Q: The target is a polymerase nucleotidyl transferase domain-containing protein from Elstera: MSRADLILLLRHHAPELQQAGVRHLSLFGSVARNEATESSDIDLAAEFAPDIRLDLWQLSAVQRQLSAVVGQRVDLVPEPVTRPALQQAIERDRVFVF

The starting antibody Fv, numbered sequentially along each chain, is: VH: EVQLQESGAELMKPGASVKISCKATGYTRKDYDMEWIKQRPGHSLEWIGEINIKSGSSYYNEKVKGKVTFTADASSNTAYMQLSSLTSEDSAVYYCARGDTPLDYWGQGTTLTVSS VL: DIELTQSPATLSVTPGDSVSLSCRASQSIYKGLHWYQQKSHESPRLLIKYASKLESGIPSRFSGSGSGTDFTLSINSVETEDFGVYFCQQAPLLTFTFGGGTKLDIK

Backbone model:
Amino acid sequence: MSRADLILLLRHHAPELQQAGVRHLSLFGSVARNEATESSDIDLAAEFAPDIRLDLWQLSAVQRQLSAVVGQRVDLVPEPVTRPALQQAIERDRVFVF
Amino acid sequence: EVQLQESGAELMKPGASVKISCKATGYTRKDYDMEWIKQRPGHSLEWIGEINIKSGSSYYNEKVKGKVTFTADASSNTAYMQLSSLTSEDSAVYYCARGDTPLDYWGQGTTLTVSS
Amino acid sequence: DIELTQSPATLSVTPGDSVSLSCRASQSIYKGLHWYQQKSHESPRLLIKYASKLESGIPSRFSGSGSGTDFTLSINSVETEDFGVYFCQQAPLLTFTFGGGTKLDIK
């Protein structure tokens, strides 16, 4: 699936993701850089609504939903991140989805 | 070459408790979930729950609430499942399995037989 | 709770036949369905992930299709080592659900 097709697919599901508390969603990593292979994981960064109580189980549920929608493993990172190097990598690669 | 090695078969009496182990080798990551699955003769696979190996955090299928307790030893990369107050309905093969969503690695299974 | 219904319960075939196994979900699970094979006295083995992605090391005669609620596992030219039970499985949320299984018998 091309990067453009992936973005379109994720945008079609934006209402469901927004109901789950995802305020903004971005690509980063190898898919965002057009360096992905068929076996590559999809790296997504999500900003959640500030009133959402986010725990490990809710984050895992959103990650599983995204993986099912895309049909490929998604690694989901909630923003803001605490590690400066990771935040830098996200900003460098960032492709907004919504 | 990830391998999941479960403890050996168990023959138990009703009312007893048993602890089944699952040791992962060939896997360098310590922050992952281990799934537990039950298979009774003549029945399908039934998910019991999961434990995060690093944190010890567990999530249980509602149907096994009070029956099952998970623990983990991250230093030995081993997960444990304890079943309490055994009945004949607990007789089954118990699998551990690893994976984020699909279960790509499975243990060999531990056969538990509960008989009077 | 999401239910997975597999059909048929048993399918008897001759080696060389092509077959399709069905799994239906009670509500949309997108592409979040996985297929496993369990041979007699063995642990399940992952065949297909995310409806259609062939797991590494699985023969290309296996394929999967579907999205939403209706899913199919296809075996093109069944071989004698393919008989066993096939399970579908989903995990779009915290819980994992398995279908009841389809037993593939050699006629």
């Amino acid at each position: 699936m091309s990067r453009a097709d992936l973005i379109l697919l994720l945008r079609h599901h934006a209402p469901e993701l927004q109901q789950a508390g995802v305020r903004h969603l971005s690509l980063f990593g190898s898919v965002a850089r057009n360096e992905a292979t068929e076996s590559s994981d999809i790296d997504l960064a999500a900003e959640f609504a500030p009133d959402i109580r986010l725990d490990l189980w809710q984050l895992s549920a959103v990650q599983r939903q995204l993986s099912a929608v895309v049909g490929q493993r998604v690694d989901l990172v909630p923003e803001p991140v605490t590690r400066p190097a990771l935040q830098q990598a996200i900003e460098r690669d960032r492709v907004f989805v919504f | 070459e990830v391998q999941l090695q479960e403890s050996g078969a168990e023959l138990m009496k009703p009312g007893a408790s048993v602890k089944i182990s699952c040791k992962a080798t060939g896997y360098t990551r310590k922050d992952y979930d281990m799934e537990w699955i039950k298979q009774r003769p003549g029945h399908s696979l039934e998910w019991i729950g999961e434990i995060n190996i690093k944190s010890g955090s567990s999530y249980y299928n509602e149907k096994v609430k009070g029956k099952v307790t998970f623990t983990a030893d991250a230093s030995s990369n081993t997960a444990y499942m304890q079943l309490s107050s055994l009945t004949s309905e607990d007789s089954a093969v118990y699998y551990c399995a690893r994976g984020d969503t699909p279960l790509d690695y499975w243990g060999q299974g531990t056969t538990l037989t509960v008989s009077s | 709770d999401i239910e997975l219904t597999q059909s048929p319960a048993t399918l008897s075939v001759t080696p060389g036949d092509s077959v399709s196994l069905s799994c239906r979900a009670s509500q949309s699970i997108y592409k979040g369905l996985h297929w496993y094979q369990q041979k007699s006295h063995e642990s399940p083995r992952l065949l297909i992930k995310y409806a259609s992605k062939l797991e590494s090391g699985i023969p290309s005669r296996f394929s999967g299709s579907g999205s939403g609620t209706d899913f199919t596992l296809s075996i093109n030219s069944v071989e004698t080592e393919d008989f066993g039970v096939y399970f579908c499985q989903q995990a779009p949320l915290l819980t994992f659900t398995f279908g009841g299984g389809t037993k593939l018998d050699i006629k």

A: All structures and binding outcomes here are computed, and none is measured.

Q: With H: and L: marking the binder's heavy and light chains, and target residues unprefixed, how's binding affected by L:K31H+L:Y50E?

A: Very negatively, in the prediction. In CDR-L1, L:Lys31 makes a backbone hydrogen bond with Ala68 and touches Gly71, while L:Tyr50 in CDR-L2 covers Ser67, Gly71, Gln72 and Arg73. The variant cannot be placed reliably. Glutamate may be a poor substitute for that broad ring, but either edit could be responsible.

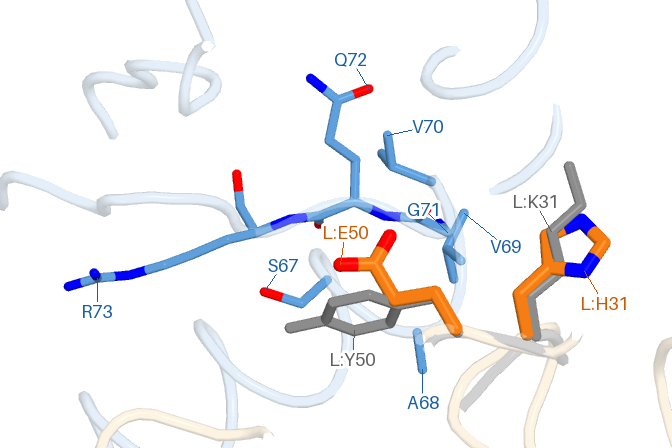
L:K31H+L:Y50E is overlaid on the starting pose beside Ser67 through Arg73, with old side chains gray, new ones orange and target residues blue. These views use one predicted model apiece and draw its polar contacts as dashes; the text follows the consensus of the predictions, so the two can differ.

Q: Is the L:F96M variant worth synthesizing if my goal is tighter binding?

A: No, it is predicted to bind far worse. L:Phe96 in CDR-L3 rests against Arg64, and with methionine no dependable pose emerges. A flat ring probably supports the arginine better than a flexible chain does.

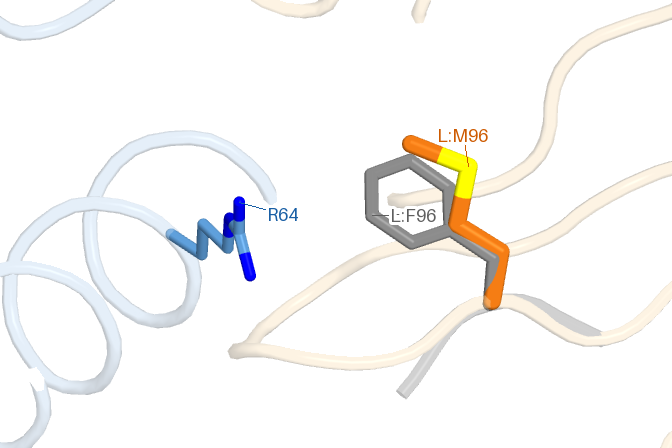
L:F96M is overlaid on the starting pose beside Arg64.

Q: Does the H:Y59D variant still hold onto the target as well as before?

A: No, its predicted hold is much weaker. H:Tyr59 in CDR-H2 lies against Trp57, and the aspartate variant finds no convincing position. A small, charged side chain is probably a poor partner for the large indole ring.

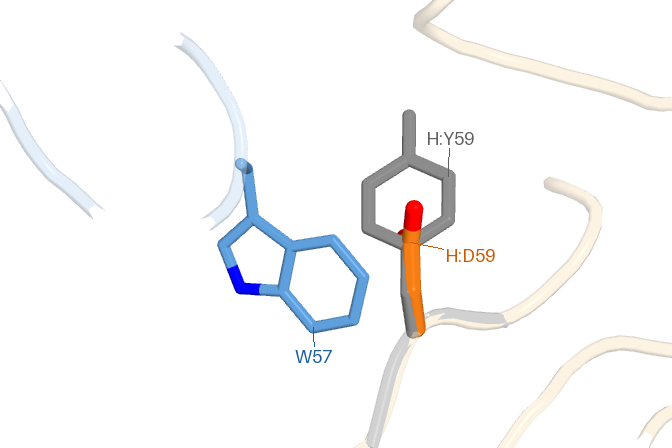
H:Y59D is overlaid on the starting pose beside Trp57.

Q: Suppose H:E50Y+L:L94W were introduced. What would happen to binding?

A: It would be expected to weaken sharply. H:Glu50 in CDR-H2 and L:Leu94 in CDR-L3 both touch Trp57, and the glutamate forms a salt bridge with Arg64. The variant's placement is uncertain. Two bulkier rings may crowd the site, and tyrosine cannot keep the charge pairing, but these effects are not separated.

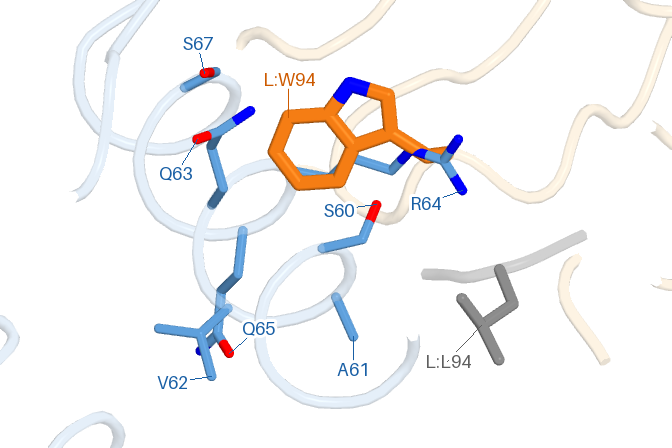
L:L94W is overlaid on the starting pose near Ser60, Ala61 and Arg64.

Q: Would swapping the starting design for the L:L93G variant improve our hit?

A: Yes, it is a predicted improvement and becomes the current lead. This CDR-L3 position hydrogen-bonds to Arg64 through its backbone, and glycine keeps that bond. Elsewhere, H:Asp33 now meets Trp57, and H:Ser57 hydrogen-bonds to it. Glycine's flexibility may let the binder settle more closely around the tryptophan.

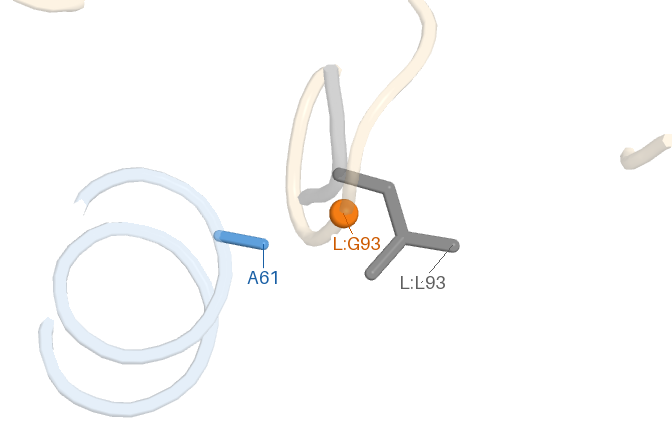
L:L93G is shown with Ala61.

Q: Is L:Y50M deleterious to binding?

A: Yes, the prediction is strongly deleterious. Without the tyrosine spanning Ser67 and the Gly71 to Arg73 loop, the binder has no trustworthy pose. Methionine is uncharged, so this step suggests that losing the tyrosine could also explain the earlier glutamate result.

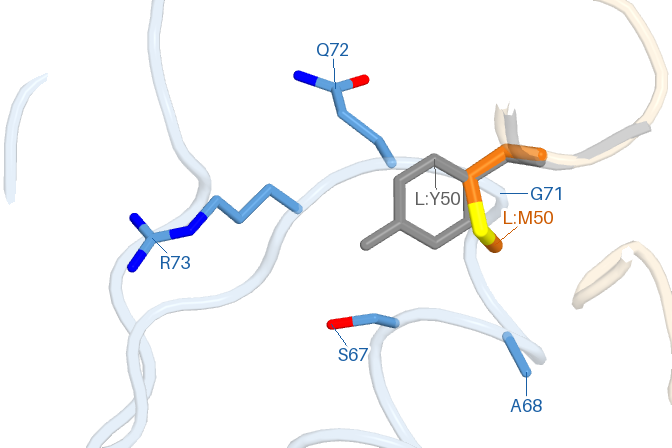
L:Y50M is overlaid on the current lead's pose near Ser67, Gly71, Gln72 and Arg73.

Q: How's binding affected by H:T101S?

A: Positively, according to the prediction, so the edit is kept. H:Thr101 in CDR-H3 only grazes Arg64, and serine makes no lasting target contact. L:Tyr30 gains packing against Glu16, but the local contacts do not explain the benefit.

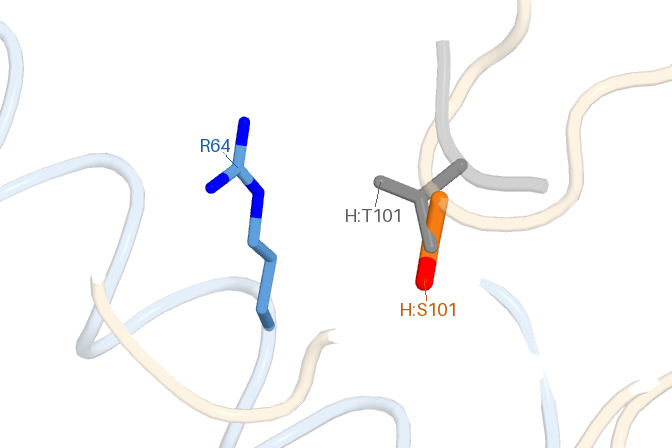
H:T101S is shown with Arg64.

Q: Is H:D100N+L:P92V worth synthesizing for tighter binding?

A: Yes, likely worth it: predicted binding improves, and both edits join the current lead. H:Asp100 in CDR-H3 forms a salt bridge with Arg73, whereas asparagine hydrogen-bonds to Ser60 and Arg64 and leans against the latter. In CDR-L3, L:Pro92 brushes Arg64, Gln65 and Ala68, and valine brushes only Ala68. Arg64 also gains a bond to the L:Ala91 backbone and loses its salt bridge with H:Glu50. An amide, able to donate and accept hydrogen bonds, may suit this spot, though neither edit can be credited alone.

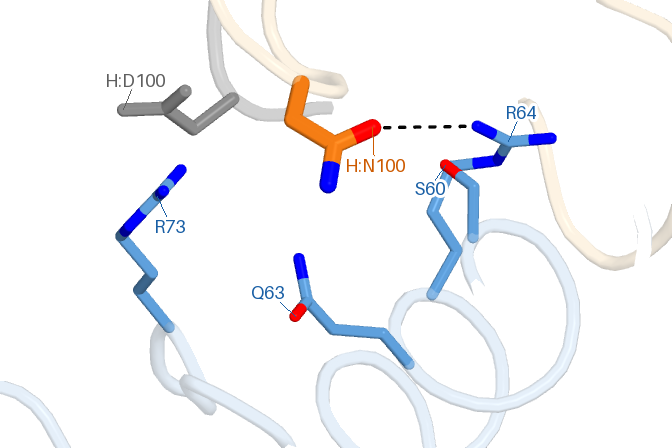
H:D100N is shown with Ser60, Gln63, Arg64 and Arg73.

Q: Does the H:S57G variant hold on as well as the current lead?

A: No, it is modelled to hold on less well. Glycine removes the CDR-H2 serine's hydrogen bond to Trp57. H:Asp33 also leaves Trp57, and H:Asn52 leaves both Leu56 and Trp57, suggesting that the serine helps steady this whole cluster.

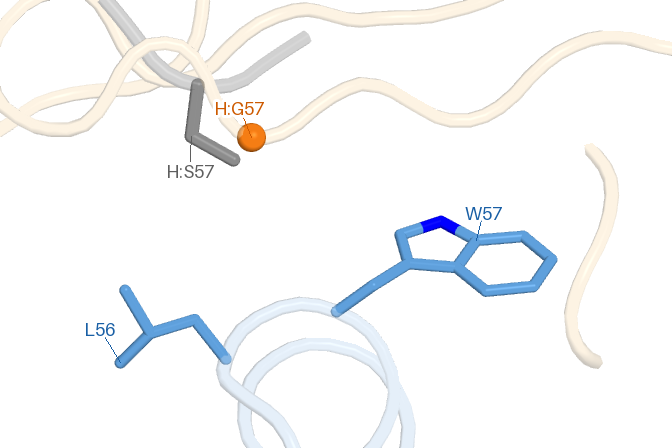
H:S57G is shown with Leu56 and Trp57.

Q: Suppose H:S58T+H:N100H were introduced. What would happen?

A: Binding would be expected to weaken. H:Ser58 in CDR-H2 skims Trw57's ring, and threonine has no stable contact. H:His100 trades the bonds to Ser60 and Arg64 for bonds to Gln63 and the Val74 backbone, resting against Gln63 and Arg73. H:Asp33 and H:Asn52 lose their packing around Trp57. The larger histidine may shift the binder, though the threonine could contribute too.

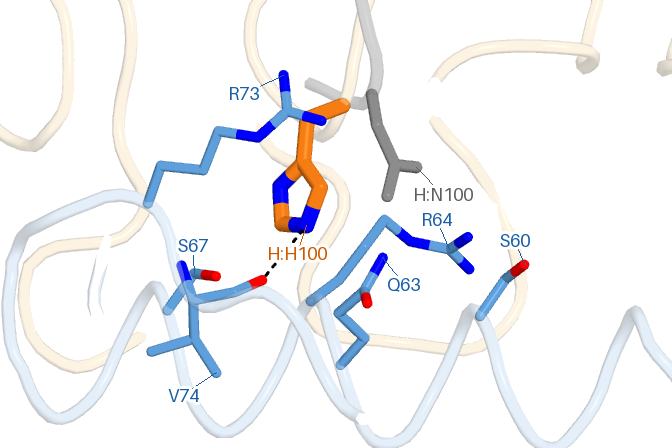
H:N100H is shown with Ser60, Gln63, Arg64, Arg73 and Val74.

Q: Would swapping the current lead for the L:Y30R variant improve our hit?

A: No, it is a large predicted setback. L:Tyr30 in CDR-L1 nestles against His13, Glu16, Ala68 and Val69 and hydrogen-bonds to Gln65. Arginine keeps most of that packing and forms a salt bridge with Glu16, but loses the Gln65 bond. An exposed charge pair apparently cannot replace the fit of the ring and its hydroxyl.

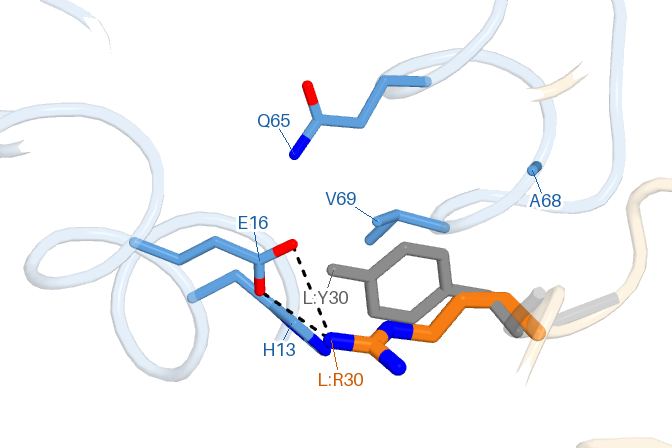
L:Y30R is shown with His13, Glu16, Gln65, Ala68 and Val69.

Q: Is H:N52P+L:Y30G deleterious to binding?

A: Yes, severely so in the prediction. Proline gives up the CDR-H2 asparagine's contacts with Leu56 and Trp57, and glycine reduces the tyrosine's broad contact to a faint touch on Ala68. Trp57 also changes partners, losing H:Asp33 and H:Ser57 while gaining H:Trp47 and L:Phe96. Stripping packing from two separate patches probably explains the loss, in unknown shares.

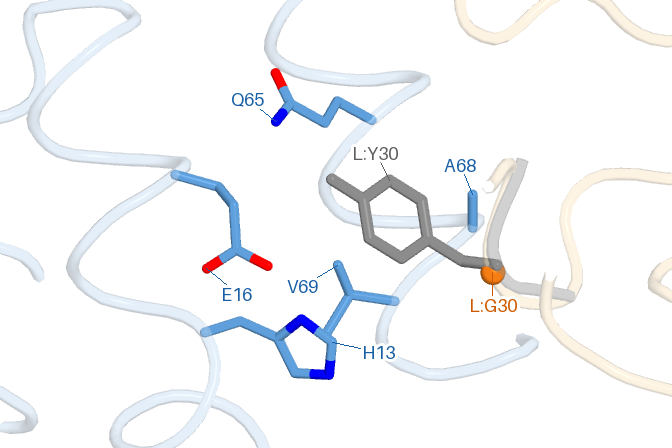
L:Y30G is shown with His13, Glu16, Gln65, Ala68 and Val69.

Q: How's binding affected by H:N52L+L:K31W?

A: Negatively, as computed. H:Leu52 keeps Leu56 but loses Trp57, which also parts from H:Asp33 and H:Ser57 and meets H:Trp47. L:Trp31 retains the lysine's backbone bond to Ala68 and contact with Gly71, and adds Val69. The extra hydrophobic surface seems not to repay the disturbance around Trp57, whichever edit causes it.

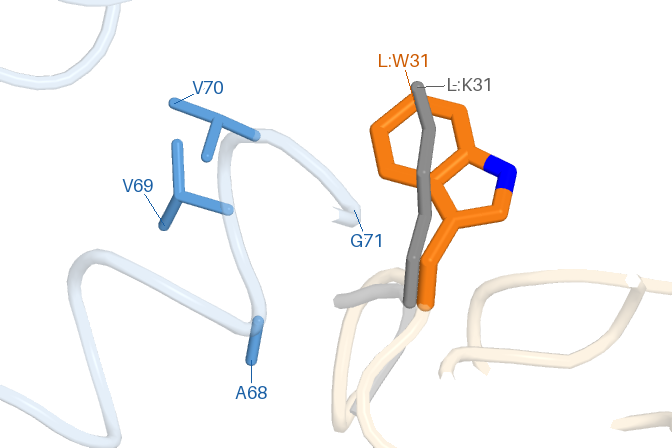
L:K31W is shown with Ala68, Val69, Val70 and Gly71.

Q: Is H:E50R worth synthesizing for tighter binding?

A: Probably not; predicted binding looks unchanged, and the current lead stays. Arginine touches Trp57 as glutamate does, but brings positive charge near Arg64. The hydrogen bonds from H:Ser57 to Trp57 and H:Asn100 to Ser60 disappear, though H:Ser57 now packs against the tryptophan. The glutamate's salt bridge is already absent in the current lead, which may partly explain this tolerance.

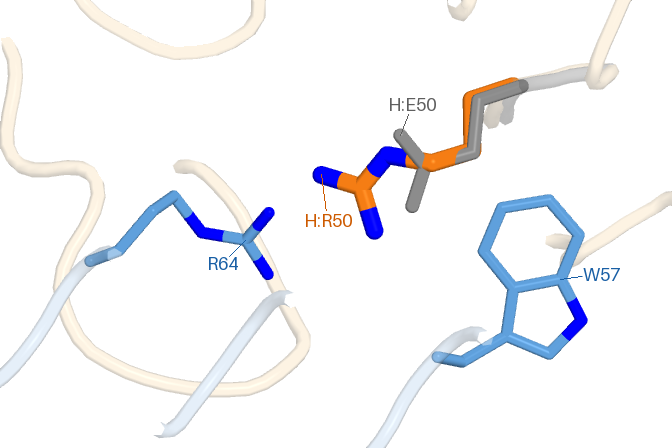
H:E50R is shown with Trp57 and Arg64.

Q: Does the L:G32P variant still hold onto the target as well?

A: No, it is predicted to hold on far less well. L:Gly32 hardly reaches Ala68, yet proline leaves no reliable pose. Its rigid ring may distort CDR-L1 and displace the neighboring L:Tyr30 and L:Lys31.

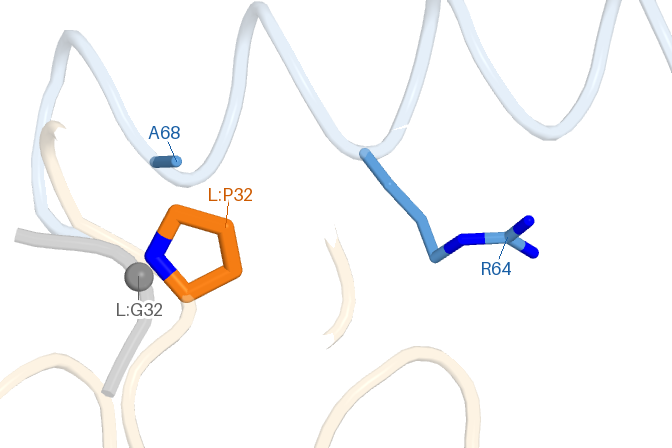
L:G32P is overlaid on the current lead's pose near Arg64 and Ala68.

Q: Suppose L:Y30F+L:F96M were introduced. How would binding respond?

A: It is predicted to weaken. L:Phe30 still touches His13, Ala68 and Val69, but loses Glu16 and meets Gln65 without a hydrogen bond. L:Met96 lets go of Arg64, which H:Ser101 now touches, and H:Asp33 and H:Asn52 leave Trp57. L:F96M alone is harmful in the starting design, so this step cannot establish the value of the tyrosine's hydroxyl.

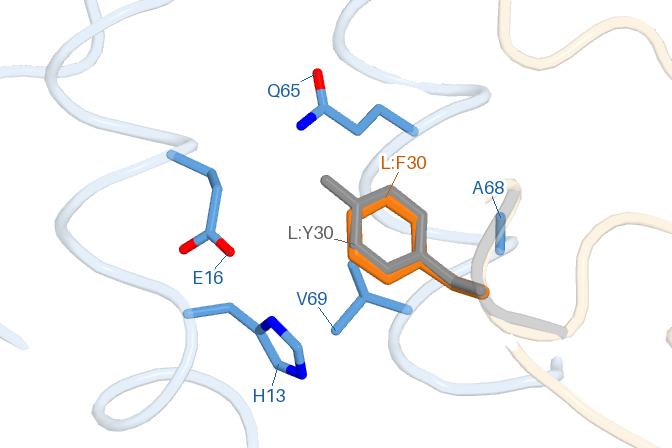
L:Y30F is shown with His13, Glu16, Gln65, Ala68 and Val69.

Q: Would swapping the current lead for the H:Y59F variant improve our hit?

A: No, it is predicted to be a lateral change and is not kept. Both rings lie against Trp57. Together with the aspartate result, this suggests that the ring matters here and the hydroxyl is dispensable.

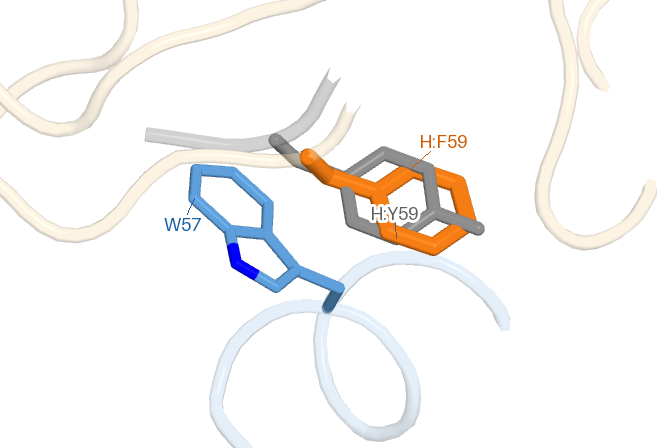
H:Y59F is shown with Trp57.

Q: Which design comes out best overall?

A: The one carrying H:D100N+H:T101S+L:P92V+L:L93G, with a confidently modelled interface and far better predicted binding than the start: VH: EVQLQESGAELMKPGASVKISCKATGYTRKDYDMEWIKQRPGHSLEWIGEINIKSGSSYYNEKVKGKVTFTADASSNTAYMQLSSLTSEDSAVYYCARGNSPLDYWGQGTTLTVSS VL: DIELTQSPATLSVTPGDSVSLSCRASQSIYKGLHWYQQKSHESPRLLIKYASKLESGIPSRFSGSGSGTDFTLSINSVETEDFGVYFCQQAVGLTFTFGGGTKLDIK

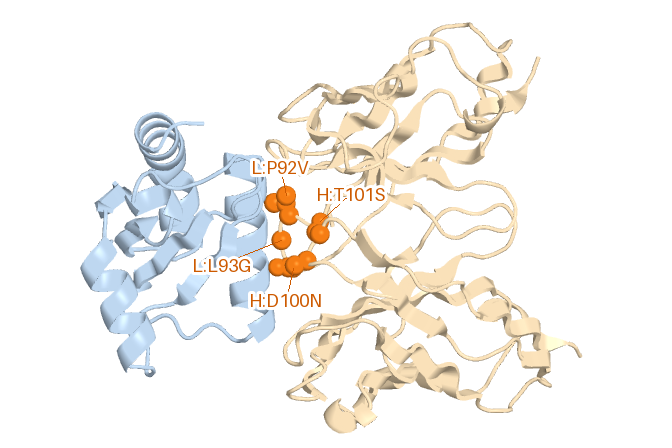
The whole final complex shows the target in pale blue, the binder in pale orange and the side chains that differ from the start as orange spheres.

Q: What does this target want from a binder?

A: Around Trp57, the predictions favor an aromatic ring at H:59, small polar side chains at H:Ser57 and probably H:Asn52, and packing from L:Leu94. Around Arg64, they favor the L:Phe96 ring, backbone hydrogen bonds from CDR-L3, and the H:Asn100 amide alongside L:Val92. L:Tyr30 suits the helical patch around His13 and Ala68, and L:Tyr50 suits the Gly71 to Arg73 loop. Small residues are preferred at L:93 and H:101.

The predictions argue against replacing those rings with charged or flexible side chains, putting proline at L:32, or adding bulk around Trp57. Overall, they favor close aromatic packing and well-placed hydrogen bonds over additional salt bridges.